The starting design is a 70-residue minibinder that lays two helices against a helical surface of its target, the CT398-like coiled coil hairpin domain-containing protein from Bacteria division WOR-3.

Target sequence: MKQTFEHLKTLQETDTDLKTLRARMEEIPGRIERLKHEAEQAKTNLSKTHQAIIDHKKQYKLAEVELKSAEEKVSSYSVQLYSAKTNEQYKAFLKEIENQKKLKMKVEDRMIMLMEEAEALEHSRQTAEKESARLETDTARKVKSLEAEKEELEQVTAERESQRAELAKLLPSNIIKLYERIRKNKNGLAVVTATNNRCNGCLNPIPPQRMLEIERQNRIYTCEACGRILVPDQD

Starting design: SREEARAARVLAMRIARRALEYSEERRDRVRARGDSDDDDDEEAALTEFIPRIERLLRKYEEEERAADAQ

Backbone model:
């Protein structure tokens, strides 16, 4: 009878350890996916900086075309100015030259702004490239470490499962069935100590007479409130 | 291409030099006139703008020297 209680205590400890091991393994895929997602976001951000530079180059090219058009018009009207036959024609060409020179200056000012923006965009690209490269390296290293941890946990878990299978053989079938039913229904904790006149599984009180009976270890007692198997806290 | 990159840099230097020359001449005229709140605002804007143009021009000139050294 004392051997049965020792086997139950060891079985509970084994199942508690297995629960911890399985929880650790279960978390690893999620941690890996979060790391990969972060690295992929950095790659996406880098791709966005490349696209911004492409779009900006298109804006600069359009401004170049507009500048060239304004310069050609100034040149063309300047030639026509000397062919003017009336004062009205002469003044019209002068006004159009003035209009085109004002446009040219506006385009040049915009091109200066575009040049400054290109510098800012290149700085953003460089920053995004460095961040993407850093995360790619760090993620690869961390994923490899997590995969190695998972493999180790799988080996340790398999070993403890084998040990559990041998322990279960040492218990009468009716007792293992009781244990398993409680374990499933009570979040993995089927065997608990009774101390200070209470169940350490649910904390409900245990009458003093029942505490004396539990301490004799001559049969299996369960908590009247939660149903867990009670073992005395002894050395 | 290398030829396209050089052409773009030459254009950028031409624009920056022209903008610098124009902005300096405009600032000098505004300072000489100095008659209104609009003139004071324009002078302040030009005083901020000119160093930005100078920095861009220096950048492109350095890139041109580096390209010629190769």
């Amino acid at each position: 009878m004392k051997q049965t209680f020792e086997h139950l205590k060891t079985l509970q400890e084994t199942d508690t350890d297995l629960k911890t091991l399985r929880a650790r393994m279960e978390e690893i895929p999620g941690r890996i996916e979060r790391l990969k997602h972060e690295a992929e976001q950095a790659k996406t951000n880098l791709s966005k900086t490349h696209q911004a530079i492409i779009d900006h180059k298109k804006q600069y090219k359009l401004a170049e075309v507009e500048l060239k058009s304004a310069e050609e018009k100034v040149s063309s009207y300047s030639v026509q100015l000397y062919s003017a036959k009336t004062n009205e024609q002469y003044k019209a060409f002068l006004k159009e030259i003035e209009n085109q020179k004002k446009l040219k200056m506006k385009v040049e000012d915009r091109m200066i702004m575009l040049m400054e923006e290109a510098e800012a965009l290149e700085h953003s690209r460089q920053t995004a490239e460095k961040e993407s490269a850093r995360l790619e390296t760090d993620t690869a290293r961390k994923v490899k470490s997590l995969e190695a941890e998972k493999e180790e946990l799988e080996q340790v878990t398999a070993e403890r499962e084998s040990q559990r299978a041998e322990l279960a053989k040492l218990l009468p079938s009716n007792i293992i069935k009781l244990y398993e039913r409680i374990r499933k229904n009570k979040n993995g904790l089927a065997v608990v100590t009774a101390t200070n006149n209470r169940c350490n599984g649910c904390l409900n009180p245990i009458p003093p007479q029942r505490m004396l009976e539990i301490e004799r270890q001559n049969r299996i007692y369960t908590c009247e409130a939660c149903g867990r198997i009670l073992v005395p806290d002894q050395d | 291409s290398r030829e396209e990159a050089r052409a773009a840099r030459v254009l950028a230097m031409r624009i920056a030099r022209r903008a610098l020359e124009y902005s300096e001449e405009r600032r000098d005229r505004v300072r000489a006139r100095g008659d209104s709140d609009d003139d004071d605002d324009e002078e302040a804007a030009l005083t901020e703008f000119i160093p930005r143009i100078e920095r861009l021009l220096r950048k492109y000139e350095e890139e041109e020297r580096a390209a010629d050294a190769q």

Every structure and every effect on binding described here is computed rather than measured.

On the binder's first helix, Ile15 nestles among target Leu67, Glu108, Met111, Ile112 and Met115, while binder Arg14 and Arg18 form salt bridges with nearby target glutamates. On the second helix, binder Phe49 and Leu56 join this largely hydrophobic patch, and binder Arg52, Arg55 and Lys59 face the acidic edge formed by target Glu116 and Glu119. Each round applies edits to the best binder so far, called the parent sequence.

## Round 1: positions 49 and 56

With p.Phe49Tyr + p.Leu56Met applied, predicted binding is greatly reduced. In the parent sequence, both side chains touch target Ile112, and Leu56 also reaches target Met115 and Glu116. The variant cannot be placed reliably. An added hydroxyl or a more flexible side chain may suit this patch poorly, but the effects cannot be separated. Neither edit is kept.

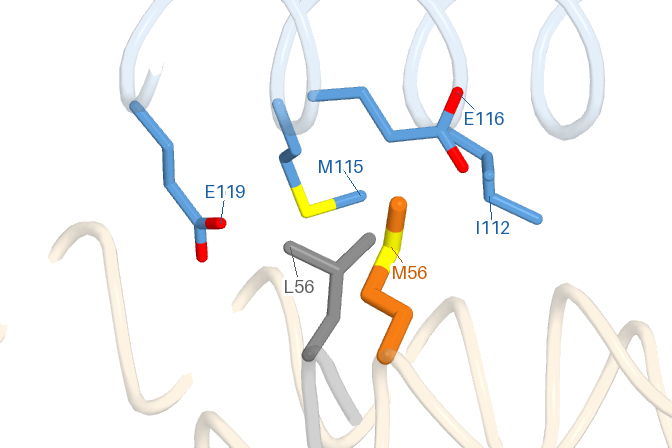
The p.Leu56Met edit beside target Ile112, Met115, Glu116 and Glu119, with the old side chain gray, the new one orange and target residues blue. The close-ups each come from a single predicted structure, whose polar contacts are dashed; the description keeps to bonds found in a majority of the models.

## Round 2: positions 12 and 14

Modeling suggests that p.Ala12Leu + p.Arg14Lys greatly loosens binding, so the parent sequence stays. Beforehand, binder Ala12 rests against target Met115 and binder Arg14 pairs with target Glu71. Afterward, no dependable arrangement emerges. Lysine keeps the positive charge and leucine is still nonpolar, so side-chain shape may be the difficulty.

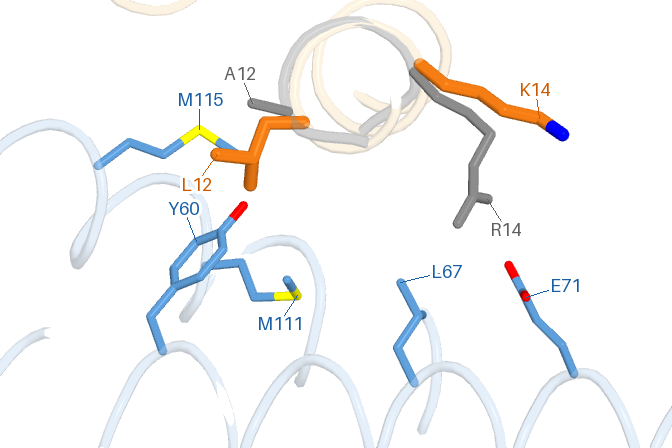
The p.Ala12Leu + p.Arg14Lys edits overlaid on the parent pose, near target Tyr60, Leu67, Glu71, Met111 and Met115.

## Round 3: positions 16 and 56

The predicted affinity of the p.Ala16Arg + p.Leu56Glu variant comes out behind, and both edits are dropped. Binder Ala16 only grazes target Ile112, whereas binder Leu56 lies across target Ile112, Met115 and Glu116. The new contacts are uncertain. Both edits put charge near hydrophobic surface, where shedding water is costly, and the new glutamate may also repel target Glu116.

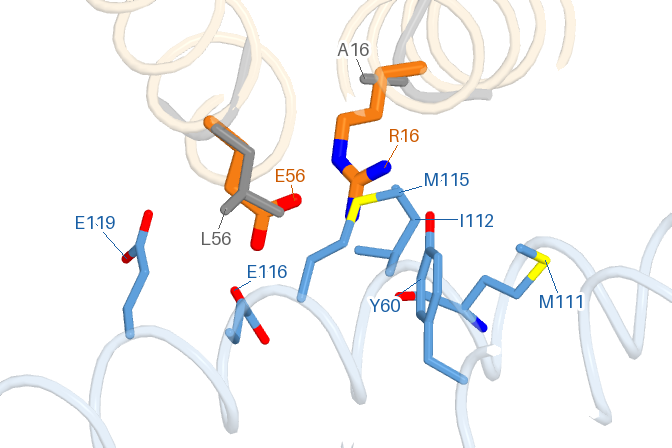
The p.Ala16Arg + p.Leu56Glu edits overlaid on the parent pose, with target residues including Ile112, Met115 and Glu116.

## Round 4: positions 15 and 56

The p.Ile15Asp + p.Leu56Arg variant is predicted to bind far worse and is set aside. Both original side chains cover target Ile112 and Met115, and the variant finds no convincing fit. Charged replacements plausibly spoil that packing, with the aspartate also close to target Glu108.

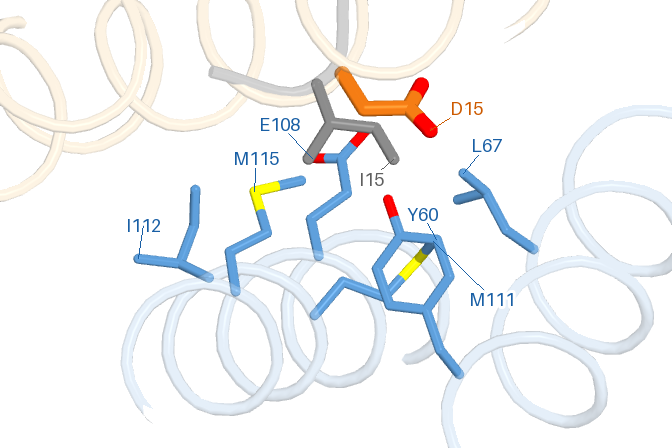
The p.Ile15Asp edit overlaid on the parent pose, among target Tyr60, Leu67, Glu108, Met111, Ile112 and Met115.

## Round 5: positions 18 and 52

The model suggests that p.Arg18Tyr + p.Arg52Tyr leaves affinity much lower than before. Binder Arg18 forms salt bridges with target Glu71 and Glu108, despite the like charge of target Lys104 nearby, and binder Arg52 pairs with target Glu116. Neutral tyrosines cannot make these bridges, which may contribute, though the variant's placement is unresolved. The parent sequence stands.

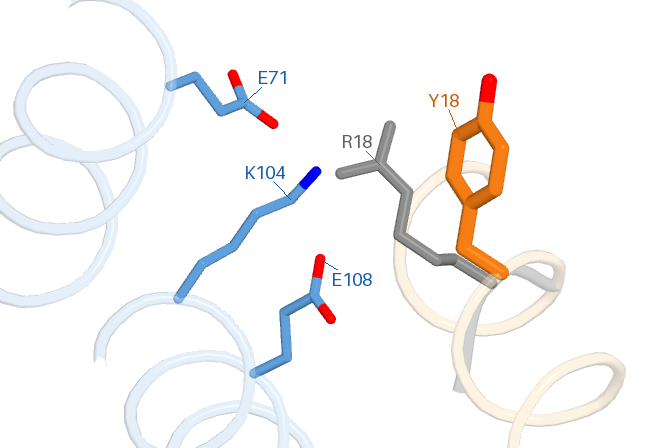
The p.Arg18Tyr edit overlaid on the parent pose, beside target Glu71, Lys104 and Glu108.

## Round 6: positions 12 and 64

The pair p.Ala12Lys + p.Glu64Gln is predicted to favor complex formation. Binder Lys12 keeps alanine's contact with target Met115 and also reaches target Tyr60, probably because its long hydrocarbon stem can lie against the ring. Binder position 64 has no lasting target contact in either form, although removing a negative charge could help near an acidic surface. Neither edit can be credited alone, and both enter the parent sequence.

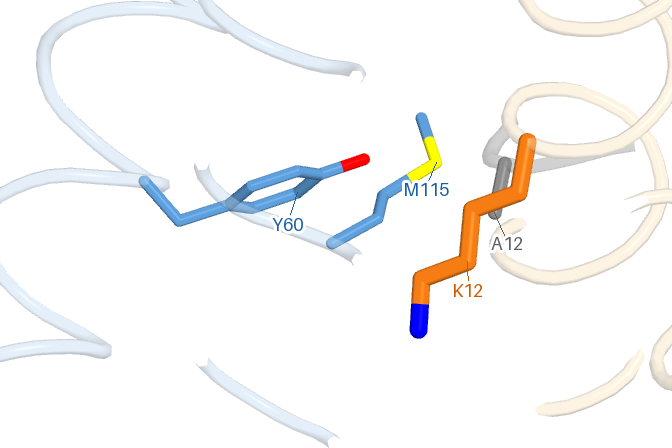
The p.Ala12Lys edit beside target Tyr60 and Met115.

## Round 7: position 18

With p.Arg18Tyr applied alone, predicted binding is reduced. The arginine's salt bridge to target Glu108 gives way to a ring that merely brushes target Met105 and Glu108. Binder Tyr22 also loses its packing against target Met105, as does binder Arg52 against target Glu116, suggesting a disturbance beyond the edited site. The edit is discarded.

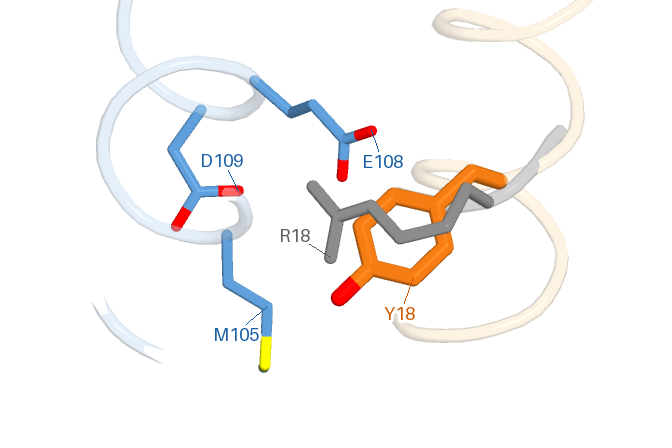
The p.Arg18Tyr edit beside target Met105, Glu108 and Asp109.

## Round 8: positions 15 and 49

Modeling suggests that p.Ile15Ala + p.Phe49Trp loosens binding sharply. Binder Ile15 sits against target Glu108, Met111, Ile112 and Met115, and binder Phe49 against target Ile112. The variant has no trustworthy pose. Alanine may leave a hollow, or tryptophan may crowd the patch. Neither is carried forward.

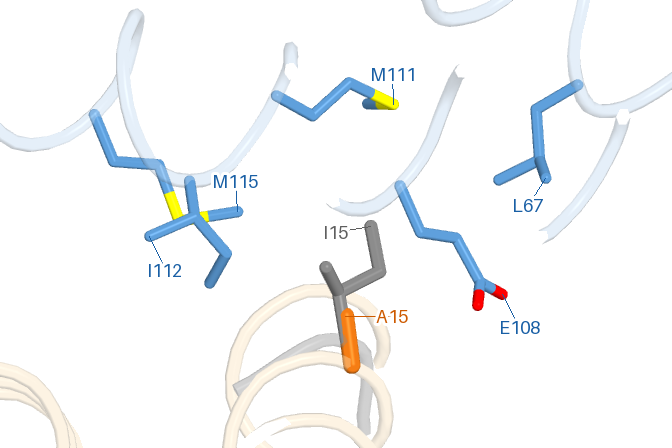
The p.Ile15Ala edit overlaid on the parent pose, among target Leu67, Glu108, Met111, Ile112 and Met115.

## Round 9: positions 14 and 53

The computed affinity of the p.Arg14Asn + p.Ile53Tyr variant comes out about even. Binder position 14 loses its salt bridge to target Glu71, while position 53 trades a faint touch on target Ile112 for a hydrogen bond to target Asp109. Gain may offset loss, but the binder also sits differently, which complicates that reading. The parent sequence is retained.

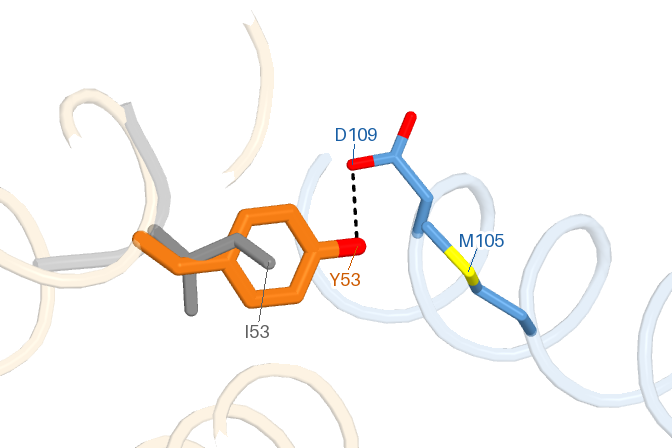
The p.Ile53Tyr edit near target Met105 and Asp109, with the old binder overlaid on the new pose.

## Round 10: position 60

The p.Tyr60Gln variant is expected to bind about equally well. Binder Tyr60 leans on target Met115, whereas glutamine makes no persistent contact, so this ring appears dispensable. The parent sequence keeps its tyrosine.

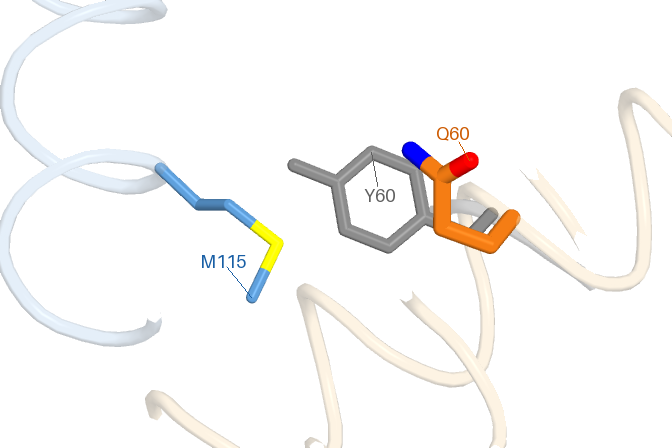
The binder's p.Tyr60Gln edit beside target Met115.

## Round 11: positions 12 and 18

The model suggests that p.Lys12Tyr + p.Arg18Lys leaves affinity far lower, and the pair is dropped. In the parent sequence, Lys12 touches target Tyr60 and Met115, and Arg18 bridges to target Glu108. The variant cannot be positioned with confidence. A rigid ring may fit less readily than a flexible chain at position 12, but the other edit could equally be responsible.

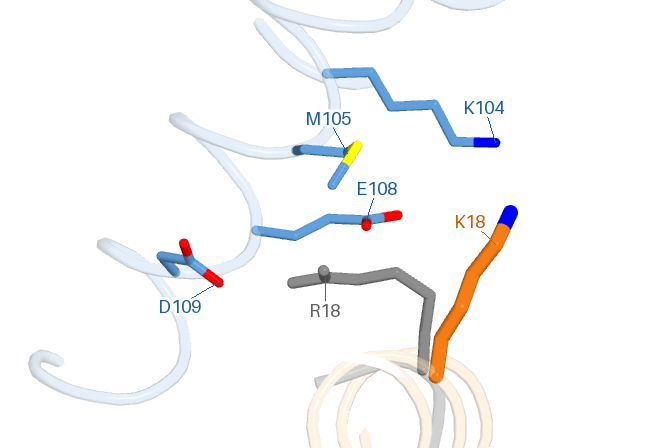
The p.Arg18Lys edit overlaid on the parent pose, near target Lys104, Met105, Glu108 and Asp109.

## Round 12: positions 11 and 15

The pair p.Leu11Ile + p.Ile15Ser is predicted to strongly disfavor complex formation and is not kept. Binder Leu11 contacts target Glu64 and binder Ile15 covers the hydrophobic patch, but their replacements yield no reliable complex. Small, polar serine would cover the patch poorly. Together with rounds 4 and 8, this points to Ile15 as an anchor, although each case includes a second edit.

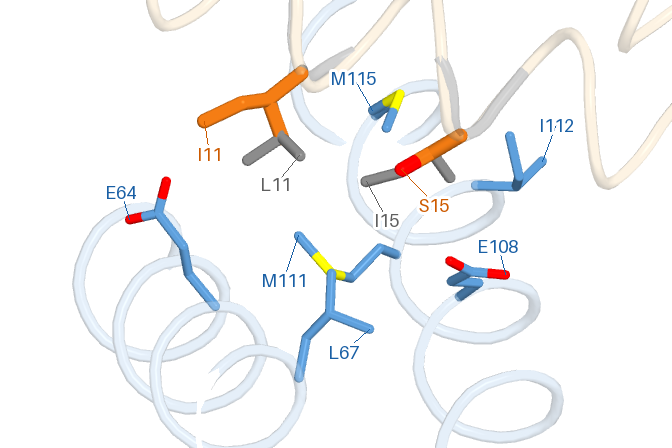
The p.Leu11Ile + p.Ile15Ser edits overlaid on the parent pose, near target Glu64, Leu67, Glu108, Met111, Ile112 and Met115.

## Round 13: positions 53 and 59

With p.Ile53Trp + p.Lys59Asn applied, modeled binding falls steeply. Binder Ile53 originally skims target Ile112, and binder Lys59 lies along target Glu119 in a salt bridge. No clear pose survives the edits. Tryptophan's bulk, the lost charge or both may be the cause, and the parent sequence is unchanged.

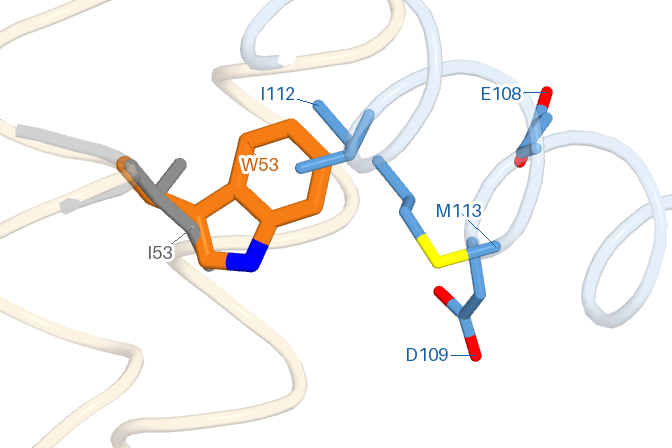
The p.Ile53Trp edit overlaid on the parent pose, near target Glu108, Asp109, Ile112 and Met113.

## Round 14: position 59

The modeled complex suggests that p.Lys59Tyr loosens binding. Tyrosine still touches target Glu119 but cannot form the salt bridge. Packing shifts too: binder Phe49 gains target Asp109, and binder Ile53 and Leu56 gain target Ile112, while binder Leu11 loses target Glu64 and binder Ile15 loses target Ile112. The losses apparently outweigh the gains, and lysine stays.

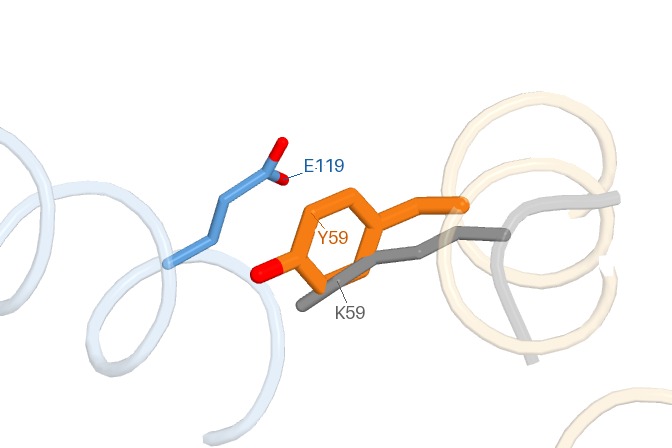
The p.Lys59Tyr edit beside target Glu119.

## Round 15: positions 18 and 52

The predicted affinity of the p.Arg18Asn + p.Arg52Pro variant comes out ahead, making it the parent sequence. Binder Asn18 replaces the salt bridge to target Glu108 with a hydrogen bond and close packing. Binder Pro52 still touches target Glu116, without arginine's salt bridge, and binder Ile53 and Leu56 settle onto target Ile112. Proline usually strains a helix, but the shorter side chains may allow a closer fit. Their separate contributions are unknown.

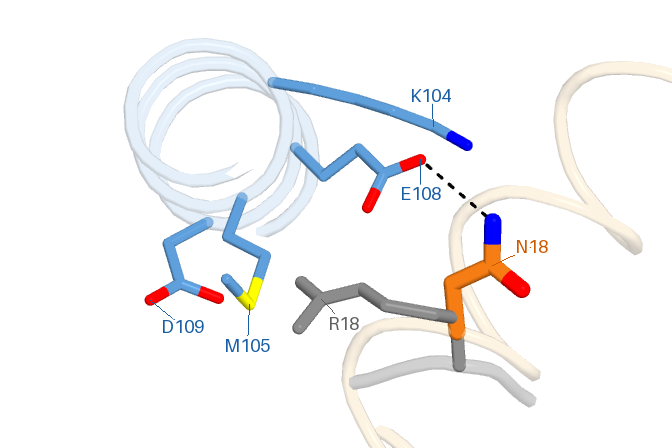
The p.Arg18Asn edit beside target Lys104, Met105, Glu108 and Asp109.

## Round 16: positions 14 and 59

The p.Arg14Tyr + p.Lys59His variant is predicted to bind much worse and is discarded. Binder Arg14 and Lys59 pair with target Glu71 and Glu119, respectively. Tyrosine is neutral and histidine mostly so, and losing a charged tether on each helix may explain why the variant has no well-defined placement.

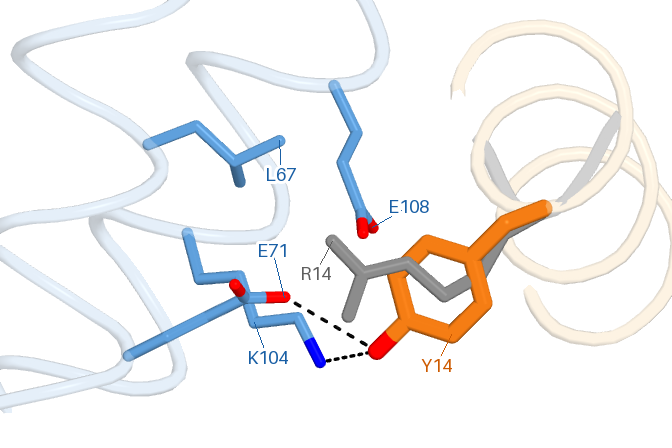
The p.Arg14Tyr edit overlaid on the parent pose, near target Leu67, Glu71, Lys104 and Glu108.

## Round 17: position 28

The p.Asp28Ala edit is predicted to favor complex formation and joins the parent sequence. Neither side chain touches the target consistently, so contacts do not explain the gain. Alanine may stabilize the helix, or removing a negative charge may ease repulsion from the acidic site.

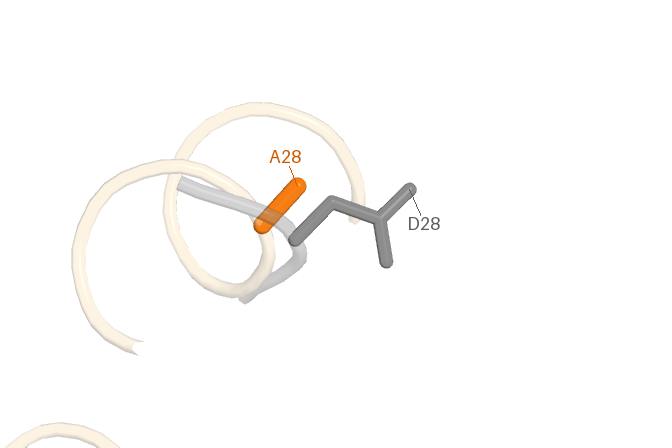
The p.Asp28Ala edit, with no target residue close enough to be drawn.

## Round 18: positions 22 and 52

The model suggests that p.Tyr22His + p.Pro52Arg leaves affinity higher than before, and both edits are kept. Binder His22 preserves tyrosine's contact with target Met105 and adds a hydrogen bond to target Glu108. Restoring binder Arg52 recovers the salt bridge to target Glu116. Either polar gain could account for the improvement, which comes even though binder Ile15 loses its packing against target Ile112.

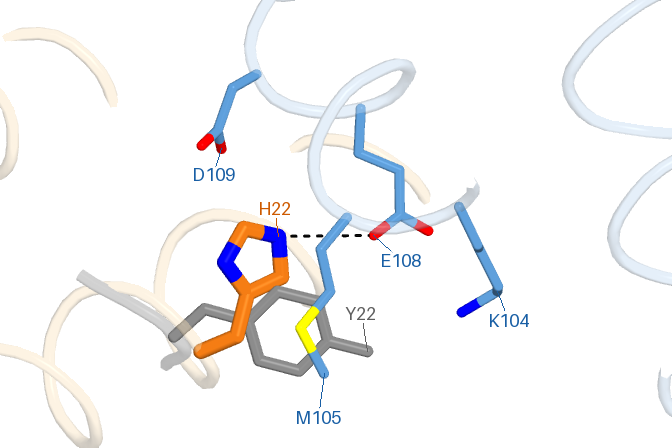
The p.Tyr22His edit beside target Lys104, Met105, Glu108 and Asp109.

## What the predictions favor

The best design overall: SREEARAARVLKMRIARNALEHSEERRARVRARGDSDDDDDEEAALTEFIPRIERLLRKYEEEQRAADAQ

It carries p.Ala12Lys + p.Arg18Asn + p.Tyr22His + p.Asp28Ala + p.Glu64Gln. Its modeled interface is confident, and it is predicted to bind far better than the starting design.

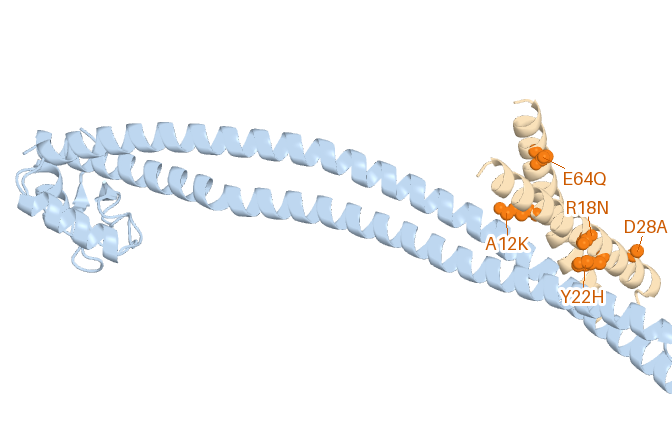
The whole final complex, with the target pale blue, the binder pale orange and side chains that differ from the start as orange spheres.

The predictions favor a hydrophobic center, with binder Ile15, Ala19, Phe49, Ile53 and Leu56 together covering target Leu67, Met111, Ile112 and Met115. Around it they favor positive side chains: binder Arg14 meets target Glu71, Arg26 meets target Asp109, Arg52 meets target Glu116, and Arg55 and Lys59 meet target Glu119. Compact hydrogen-bond donors at binder positions 18 and 22 appear to suit target Glu108, and a long, flexible lysine at position 12 reaches target Tyr60 and Met115.

Since most edits come in pairs, the clearest warnings are against tyrosine at binder positions 18 and 59. More tentatively, the predictions argue against shrinking Ile15, putting charge or tryptophan into the hydrophobic center, and removing the positive charges at binder positions 14 and 59 together.